# A nanobody against the UPF0102 protein CODIS_00140

The target, this gammaproteobacterial protein or possibly one domain of it: MIAKHLEYGQQAEQQALDFLQSRGLRLQERNFRCKTGEIDLVMRDAGTLVFVEVRFRQSNDFGRALETVTASKQRKLLATANRYIQMKRIDSACRFDIVALNGSGSTPMEWIKNAIQIAW

The starting nanobody: QVQLQESGGGLVQTGGSLRLSCKASGRTSDIIITAWSRQAPGKQREFVASIIYPIGNTYYSGSVKGRFTVSRDNAKETVYLQMNDLKPEDSAVYYCAALSFSEDDDSGEPSEYWGRGTQVTVSS

Folding the sequences together gives this model.
Amino acid sequence: MIAKHLEYGQQAEQQALDFLQSRGLRLQERNFRCKTGEIDLVMRDAGTLVFVEVRFRQSNDFGRALETVTASKQRKLLATANRYIQMKRIDSACRFDIVALNGSGSTPMEWIKNAIQIAW
Amino acid sequence: QVQLQESGGGLVQTGGSLRLSCKASGRTSDIIITAWSRQAPGKQREFVASIIYPIGNTYYSGSVKGRFTVSRDNAKETVYLQMNDLKPEDSAVYYCAALSFSEDDDSGEPSEYWGRGTQVTVSS
């Protein structure tokens, strides 16, 4: 069992949550799942609903990269968010953010607002 | 399944305006992105604009930014492309495309749907 890897992911998610709450966001839901994927955190930033993808990297061998989520991953995240909005009948503005944690870097956390960029 | 039908193309003079419509039917609740692309004779199809349903964000190619606006009317299941200050280089067949996810699909992979296109011709 690779419980150590799962532990790092759960710790990263909790760290991201704590960080976002310290910045004034309120937690709505964690780990929303459906067939298309999973949303790590669903938060409120005032009236805006914020879908958060938490990224954890153990290595920094090739410099700190705020890795853009691949096009395929972005589409799955969007589909999952769309399902959440339908199920909860959300009527507010929405956005997608990334919180990136580097386990060995000098900058432990970076928050990228409006991080989903899709060109067809 | 999703079906897309474009309309609103035609002949217009340089500096004029047109509004294209993309009517969606079928399983439209599964659509997460609707996009406009265009293809001029002898050229590759190029991205024009898109609208992302869950978050409402819009994106534009550099060649049309500031002149074109994409919008959505949820009640009519229709996405529009308002094209202003048209130039001869905007002449092309304009295609509507949709990306959808179905929970019934065992793969979890998106499906792409395309309309048949509508011709826009901008005369000098």

The site of interest took in the target's helical residues between Arg75 and Gln86, a patch from Cys34 to Thr36, strand residues Cys94 to Phe96, and the tail from Asn114 to Trp120. Numbering runs sequentially along each chain, without an antibody scheme.

All structures were modelled, and every effect came from comparing predicted interfaces, with nothing measured. Each variant was judged against the baseline, the best design up to that point. The starting nanobody had no reliable placement on the target, so none of its contacts could be trusted.

## Across the three binding loops

We began with I33W/L99P, which put a bulky ring in CDR1 and a proline in CDR3. The pair ranked worse, and the binder remained unsettled. Proline restricts the backbone and may have distorted the loop, but either substitution could have been responsible.

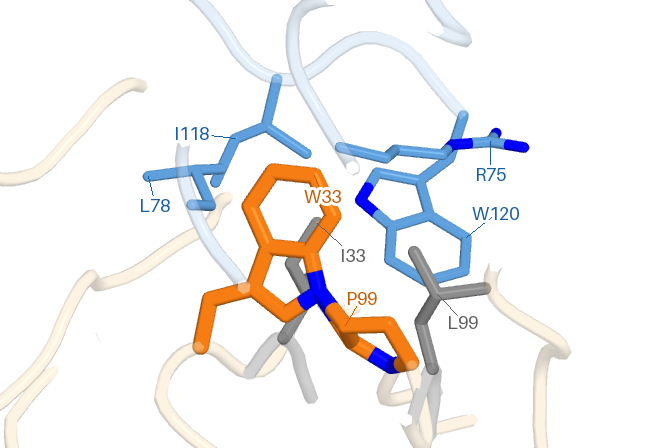
I33W/L99P with target Arg75, Leu78, Ile118 and Trp120; in close-ups, old side chains are gray, new ones orange and target residues blue. Here and below, any dashes link polar atoms that lie close in one sampled model; the text goes by what most predictions agree on, which may be fewer bonds.

G56N/L99A replaced a flexible CDR2 glycine and shortened the CDR3 leucine, neither of which had known partners. The calculation disfavored it. With the placement still uncertain, no contact could explain why.

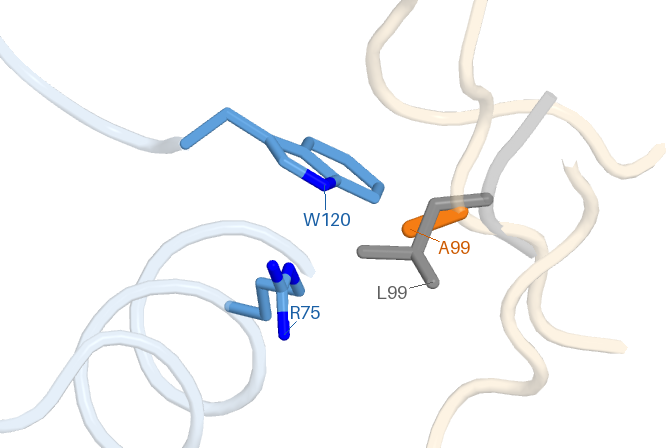
L99A with target Arg75 and Trp120.

D30N/E112T removed two negative charges of unknown role, one from CDR1 and one from CDR3. This was predicted to be harmful, and again no dependable complex emerged.

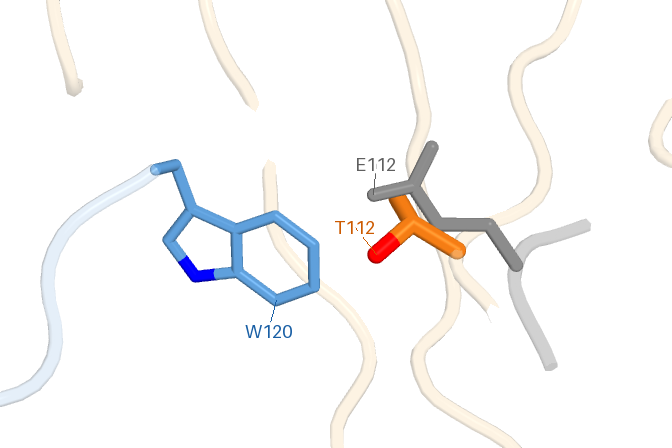
E112T with target Trp120.

I32V/A35L trimmed one CDR1 side chain and enlarged another, both without established contacts. It ranked worse. The binder still had no clear position, so the two size changes could not be interpreted.

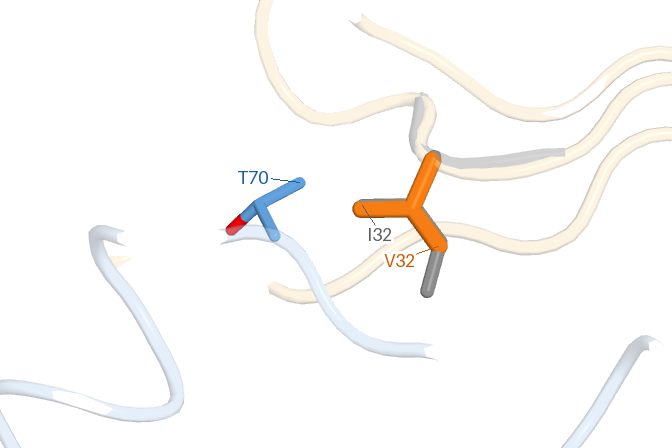
I32V with target Thr70, the old binder superposed on the new pose.

A35D/Y59D placed acids at two uncharged positions in CDR1 and CDR2, whose partners were likewise unknown. The substitutions were predicted to diminish binding. Burying a carboxylate is costly, though the unresolved complex left that a guess.

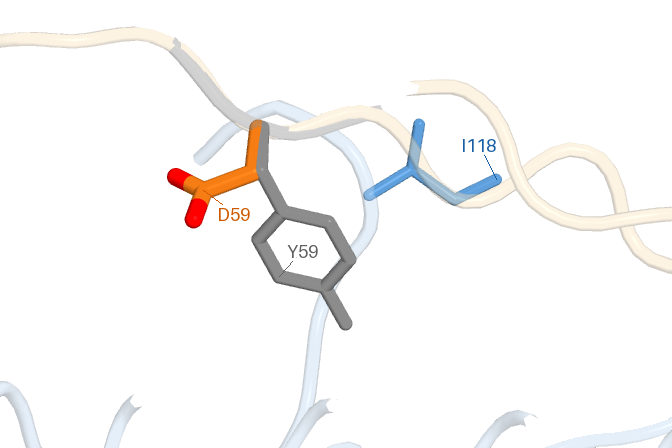
Y59D with target Ile118, the old binder superposed on the new pose.

Y59L/E112F revisited two of these positions, in CDR2 and CDR3, with hydrophobic side chains. The pair was predicted to be harmless, ranking about level with the baseline. It brought no reliable placement and was not kept.

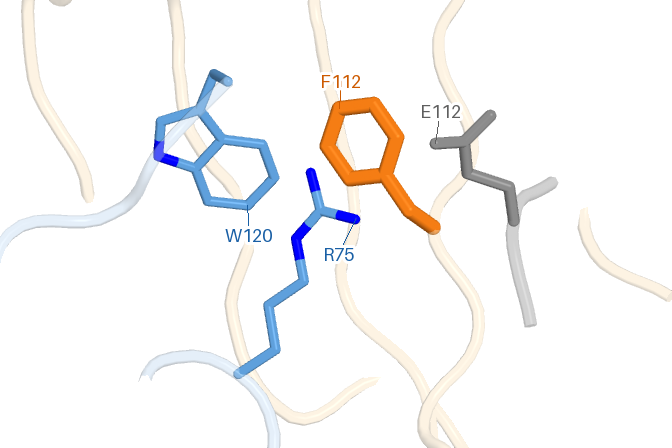
E112F with target Arg75 and Trp120.

E109W exchanged a CDR3 acid with no assigned partner for tryptophan. The calculation disfavored this variant, and the added aromatic surface found no dependable place on the target.

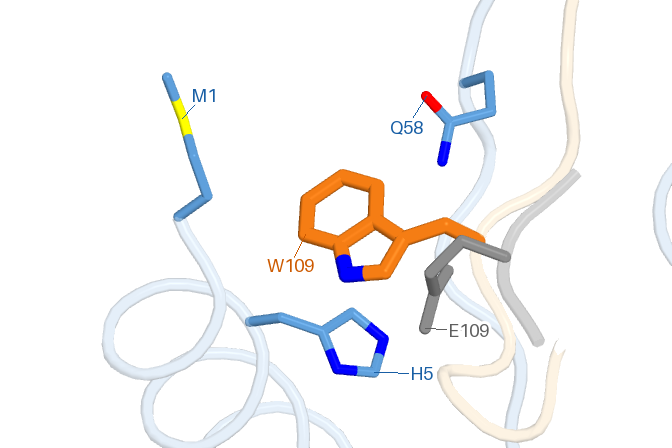
E109W with target Met1, His5 and Gln58, the old binder superposed on the new pose.

## CDR2 and the target strand

N57Q lengthened a CDR2 amide by one methylene, still in the unplaced starting design. It ranked better and became the baseline. The complex now had a defined arrangement, although Gln57 only grazed target Ala93 and Cys94. Extra reach may have helped, but such faint contacts hardly explained the gain.

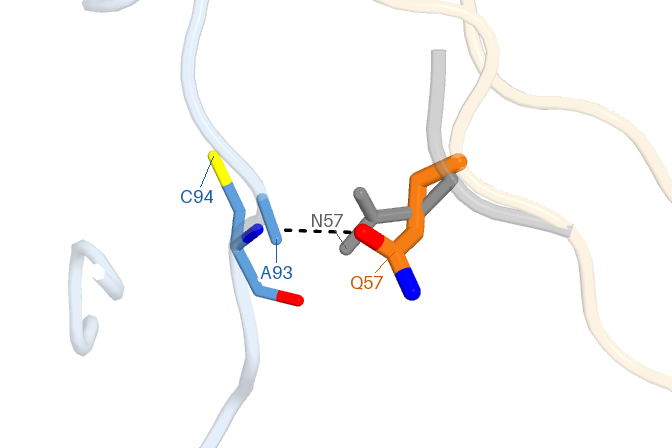
N57Q with target Ala93 and Cys94, the old binder superposed on the new pose.

I55L altered a nearby CDR2 residue that rested against target Asp91 and Cys94. This was predicted to be harmful, and the placement became uncertain again. Leucine matches isoleucine in size but branches farther from the backbone, which suggested that shape mattered here.

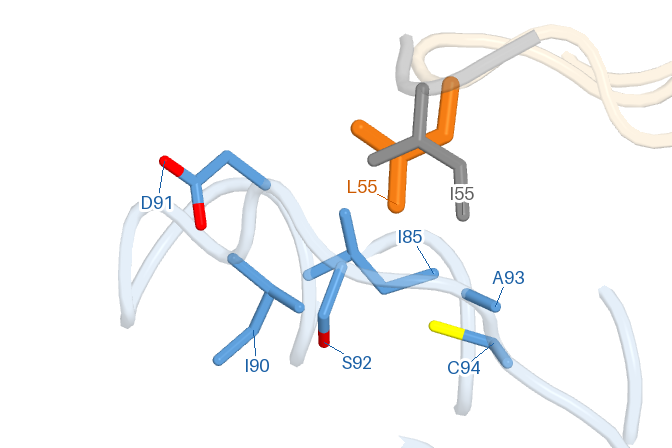
I55L with target Ile85 and Ile90 through Cys94.

## CDR3 between the helix and the tail

L99A, this time alone, shortened the CDR3 leucine that lay against target Arg75 and Trp120. The variant ranked far worse and lost its defined placement. A methyl group probably could not fill the space between those two large side chains.

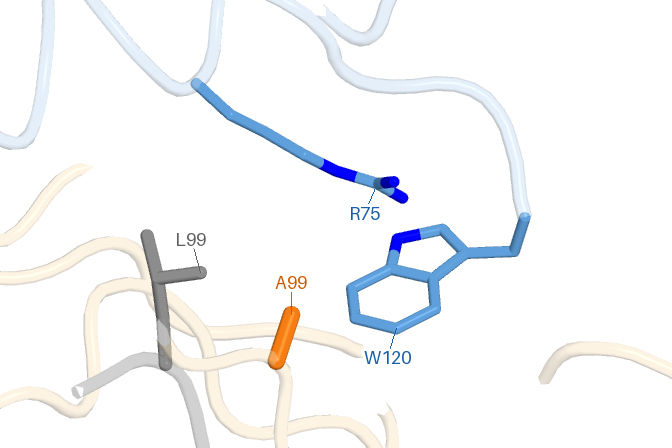
L99A with target Arg75 and Trp120.

L99R/G108L replaced that same leucine along with a CDR3 glycine that brushed target Lys35, Thr36 and Lys76. The pair was predicted to boost binding greatly and joined N57Q in the baseline. Arg99 lay against target Trp120 and hydrogen-bonded to its backbone, despite the like charge of target Arg75 nearby. Leu108 merely skimmed target Ser72 and Lys76.

The binder also shifted. The backbones of its Ser29 and Ile31 gained hydrogen bonds to target Gln86 and Asn82, respectively, and its Ile32 moved from target Asn82 to Arg75. Binder Ile33 left target Leu78, and binder Tyr53 lost a backbone hydrogen bond to Asn82. Arginine's long stem and polar tip plausibly suited the spot, but neither substitution could claim the gain alone.

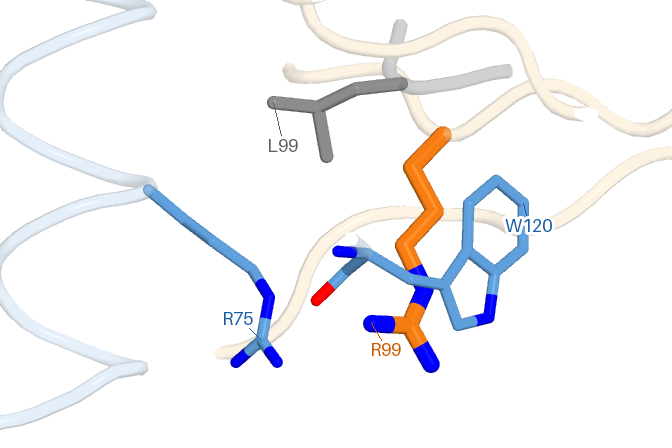
L99R with target Arg75 and Trp120.

R99A then cut back the arginine that both contacted and hydrogen-bonded to target Trp120. The calculation strongly disfavored it. Ala99 still touched Trp120, but the hydrogen bond was gone. Elsewhere the binder's contacts were reshuffled: Ile32, Ile33 and Phe47 gained some, while Ile31, Ile52 and Pro54 lost some. Arginine's reach and bonding apparently outweighed any repulsion from target Arg75, though its advantage over leucine remained untested in isolation.

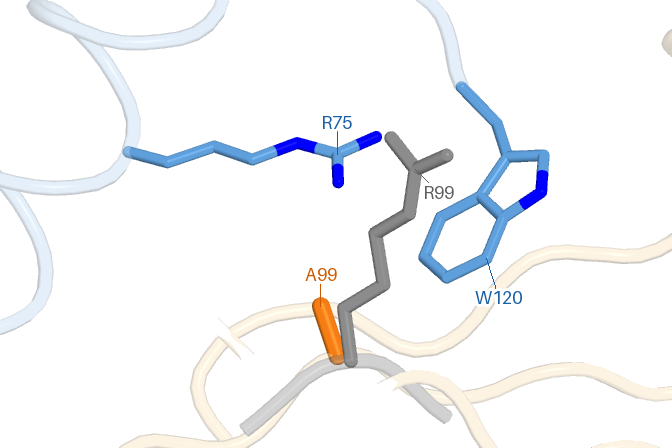
R99A with target Arg75 and Trp120.

## CDR1 and its neighbors along the helix

I31A/R99G shortened a CDR1 residue whose backbone bonded to target Asn82, and removed the arginine side chain beside target Trp120. It ranked far worse, with no trustworthy placement. Losing arginine could have sufficed, judging from R99A, so the role of the Ile31 side chain stayed open.

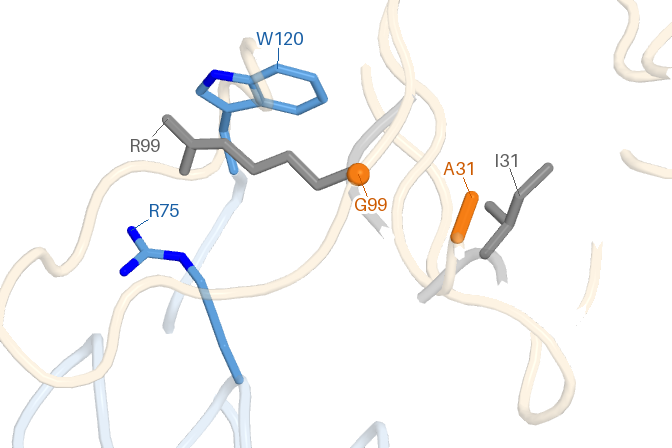
R99G/I31A with target Arg75 and Trp120, the variant superposed on the earlier design's pose.

S29L/I55D changed the CDR1 serine whose backbone bonded to target Gln86, and the CDR2 isoleucine now nestled against target Cys94, Arg95 and Ile116. A large loss of binding was predicted, and the complex became ill-defined. Aspartate may have been a poor match for that partly nonpolar surface, consistent with the sensitivity seen in I55L, but S29L could also have contributed.

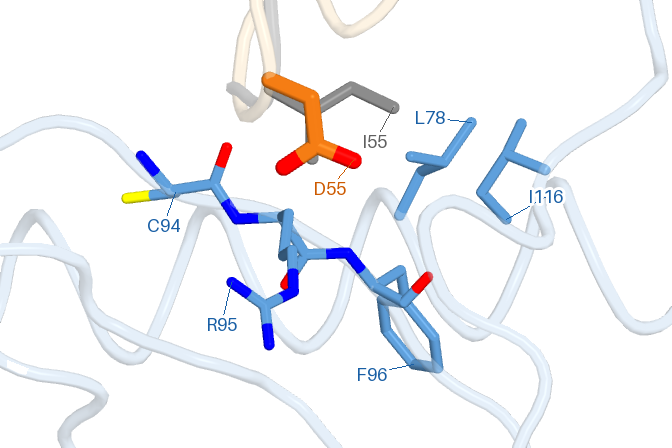
I55D with target Leu78, Cys94, Arg95, Phe96 and Ile116, the variant superposed on the earlier design's pose.

T34M/Y53L replaced a CDR1 threonine with no persistent target contact and a CDR2 tyrosine that lightly touched target Leu78 and Asn82. The calculation favored the pair, and both were carried forward. Neither new side chain made steady contact with the target. Binder Ile32 regained target Asn82, while binder Ile31 lost its backbone bond there, and binder Ile52 and Pro54 left target Ala119 and Ala81, respectively. The contacts did not explain the gain, which may have reflected repacking within the loops.

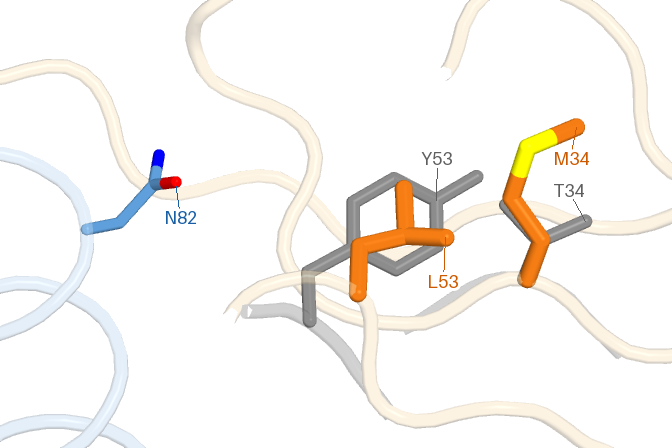
Y53L/T34M with target Asn82.

A35G/E103Q removed the CDR1 methyl group that touched target Trp120. It also neutralized a CDR3 glutamate that lay against target Cys34 and Lys35 and formed a salt bridge with target Arg83. The variant ranked far worse, and its placement was no longer reliable. Lost charge pairing, lost packing and added backbone flexibility were all plausible causes.

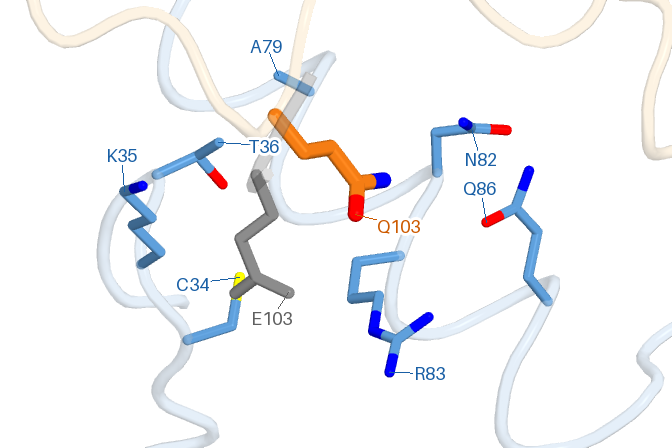
E103Q with target Cys34, Lys35, Thr36, Ala79, Asn82, Arg83 and Gln86.

## The assembled interface

The best design carried T34M/Y53L/N57Q/L99R/G108L. It ranked far better than the start, and its interface was predicted with confidence.

Its sequence: QVQLQESGGGLVQTGGSLRLSCKASGRTSDIIIMAWSRQAPGKQREFVASIILPIGQTYYSGSVKGRFTVSRDNAKETVYLQMNDLKPEDSAVYYCAARSFSEDDDSLEPSEYWGRGTQVTVSS

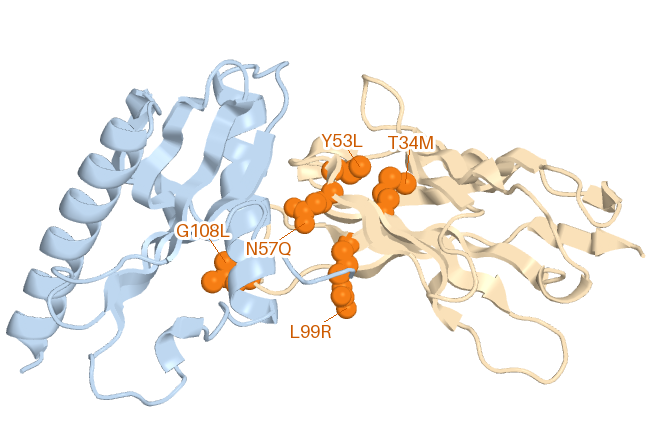
The whole final complex, with the target pale blue, the binder pale orange and the side chains that differ from the start as orange spheres.

The predictions favored a binder that enclosed target Trp120, using Ile33, Ala35, Ala97, Arg99 and Glu112. Binder position 99 had the clearest requirement: a long side chain reaching target Arg75 and Trp120, with arginine also bonding to the Trp120 backbone.

Along the rest of the tail, the favored design offered polar groups to the target's main chain. Binder Gln57 and Tyr59 bonded to the backbone of target Ile116, and binder Ser50 to that of Ala119. Beside them, binder position 55 preferred isoleucine against target Cys94, Arg95 and Ile116.

The target helix was covered by nonpolar binder residues Ile32, Ile52, Pro54 and Phe101, with backbone hydrogen bonds from binder Ser29. Binder acids Glu103 and Asp106 paired with target Arg83 and Lys35, respectively. None of these residues was tested alone.

The predictions argued against shrinking binder position 99 or swapping Ile55 even for leucine. More tentatively, because the evidence came from paired substitutions, they favored keeping alanine at binder position 35 and a negative charge at 103.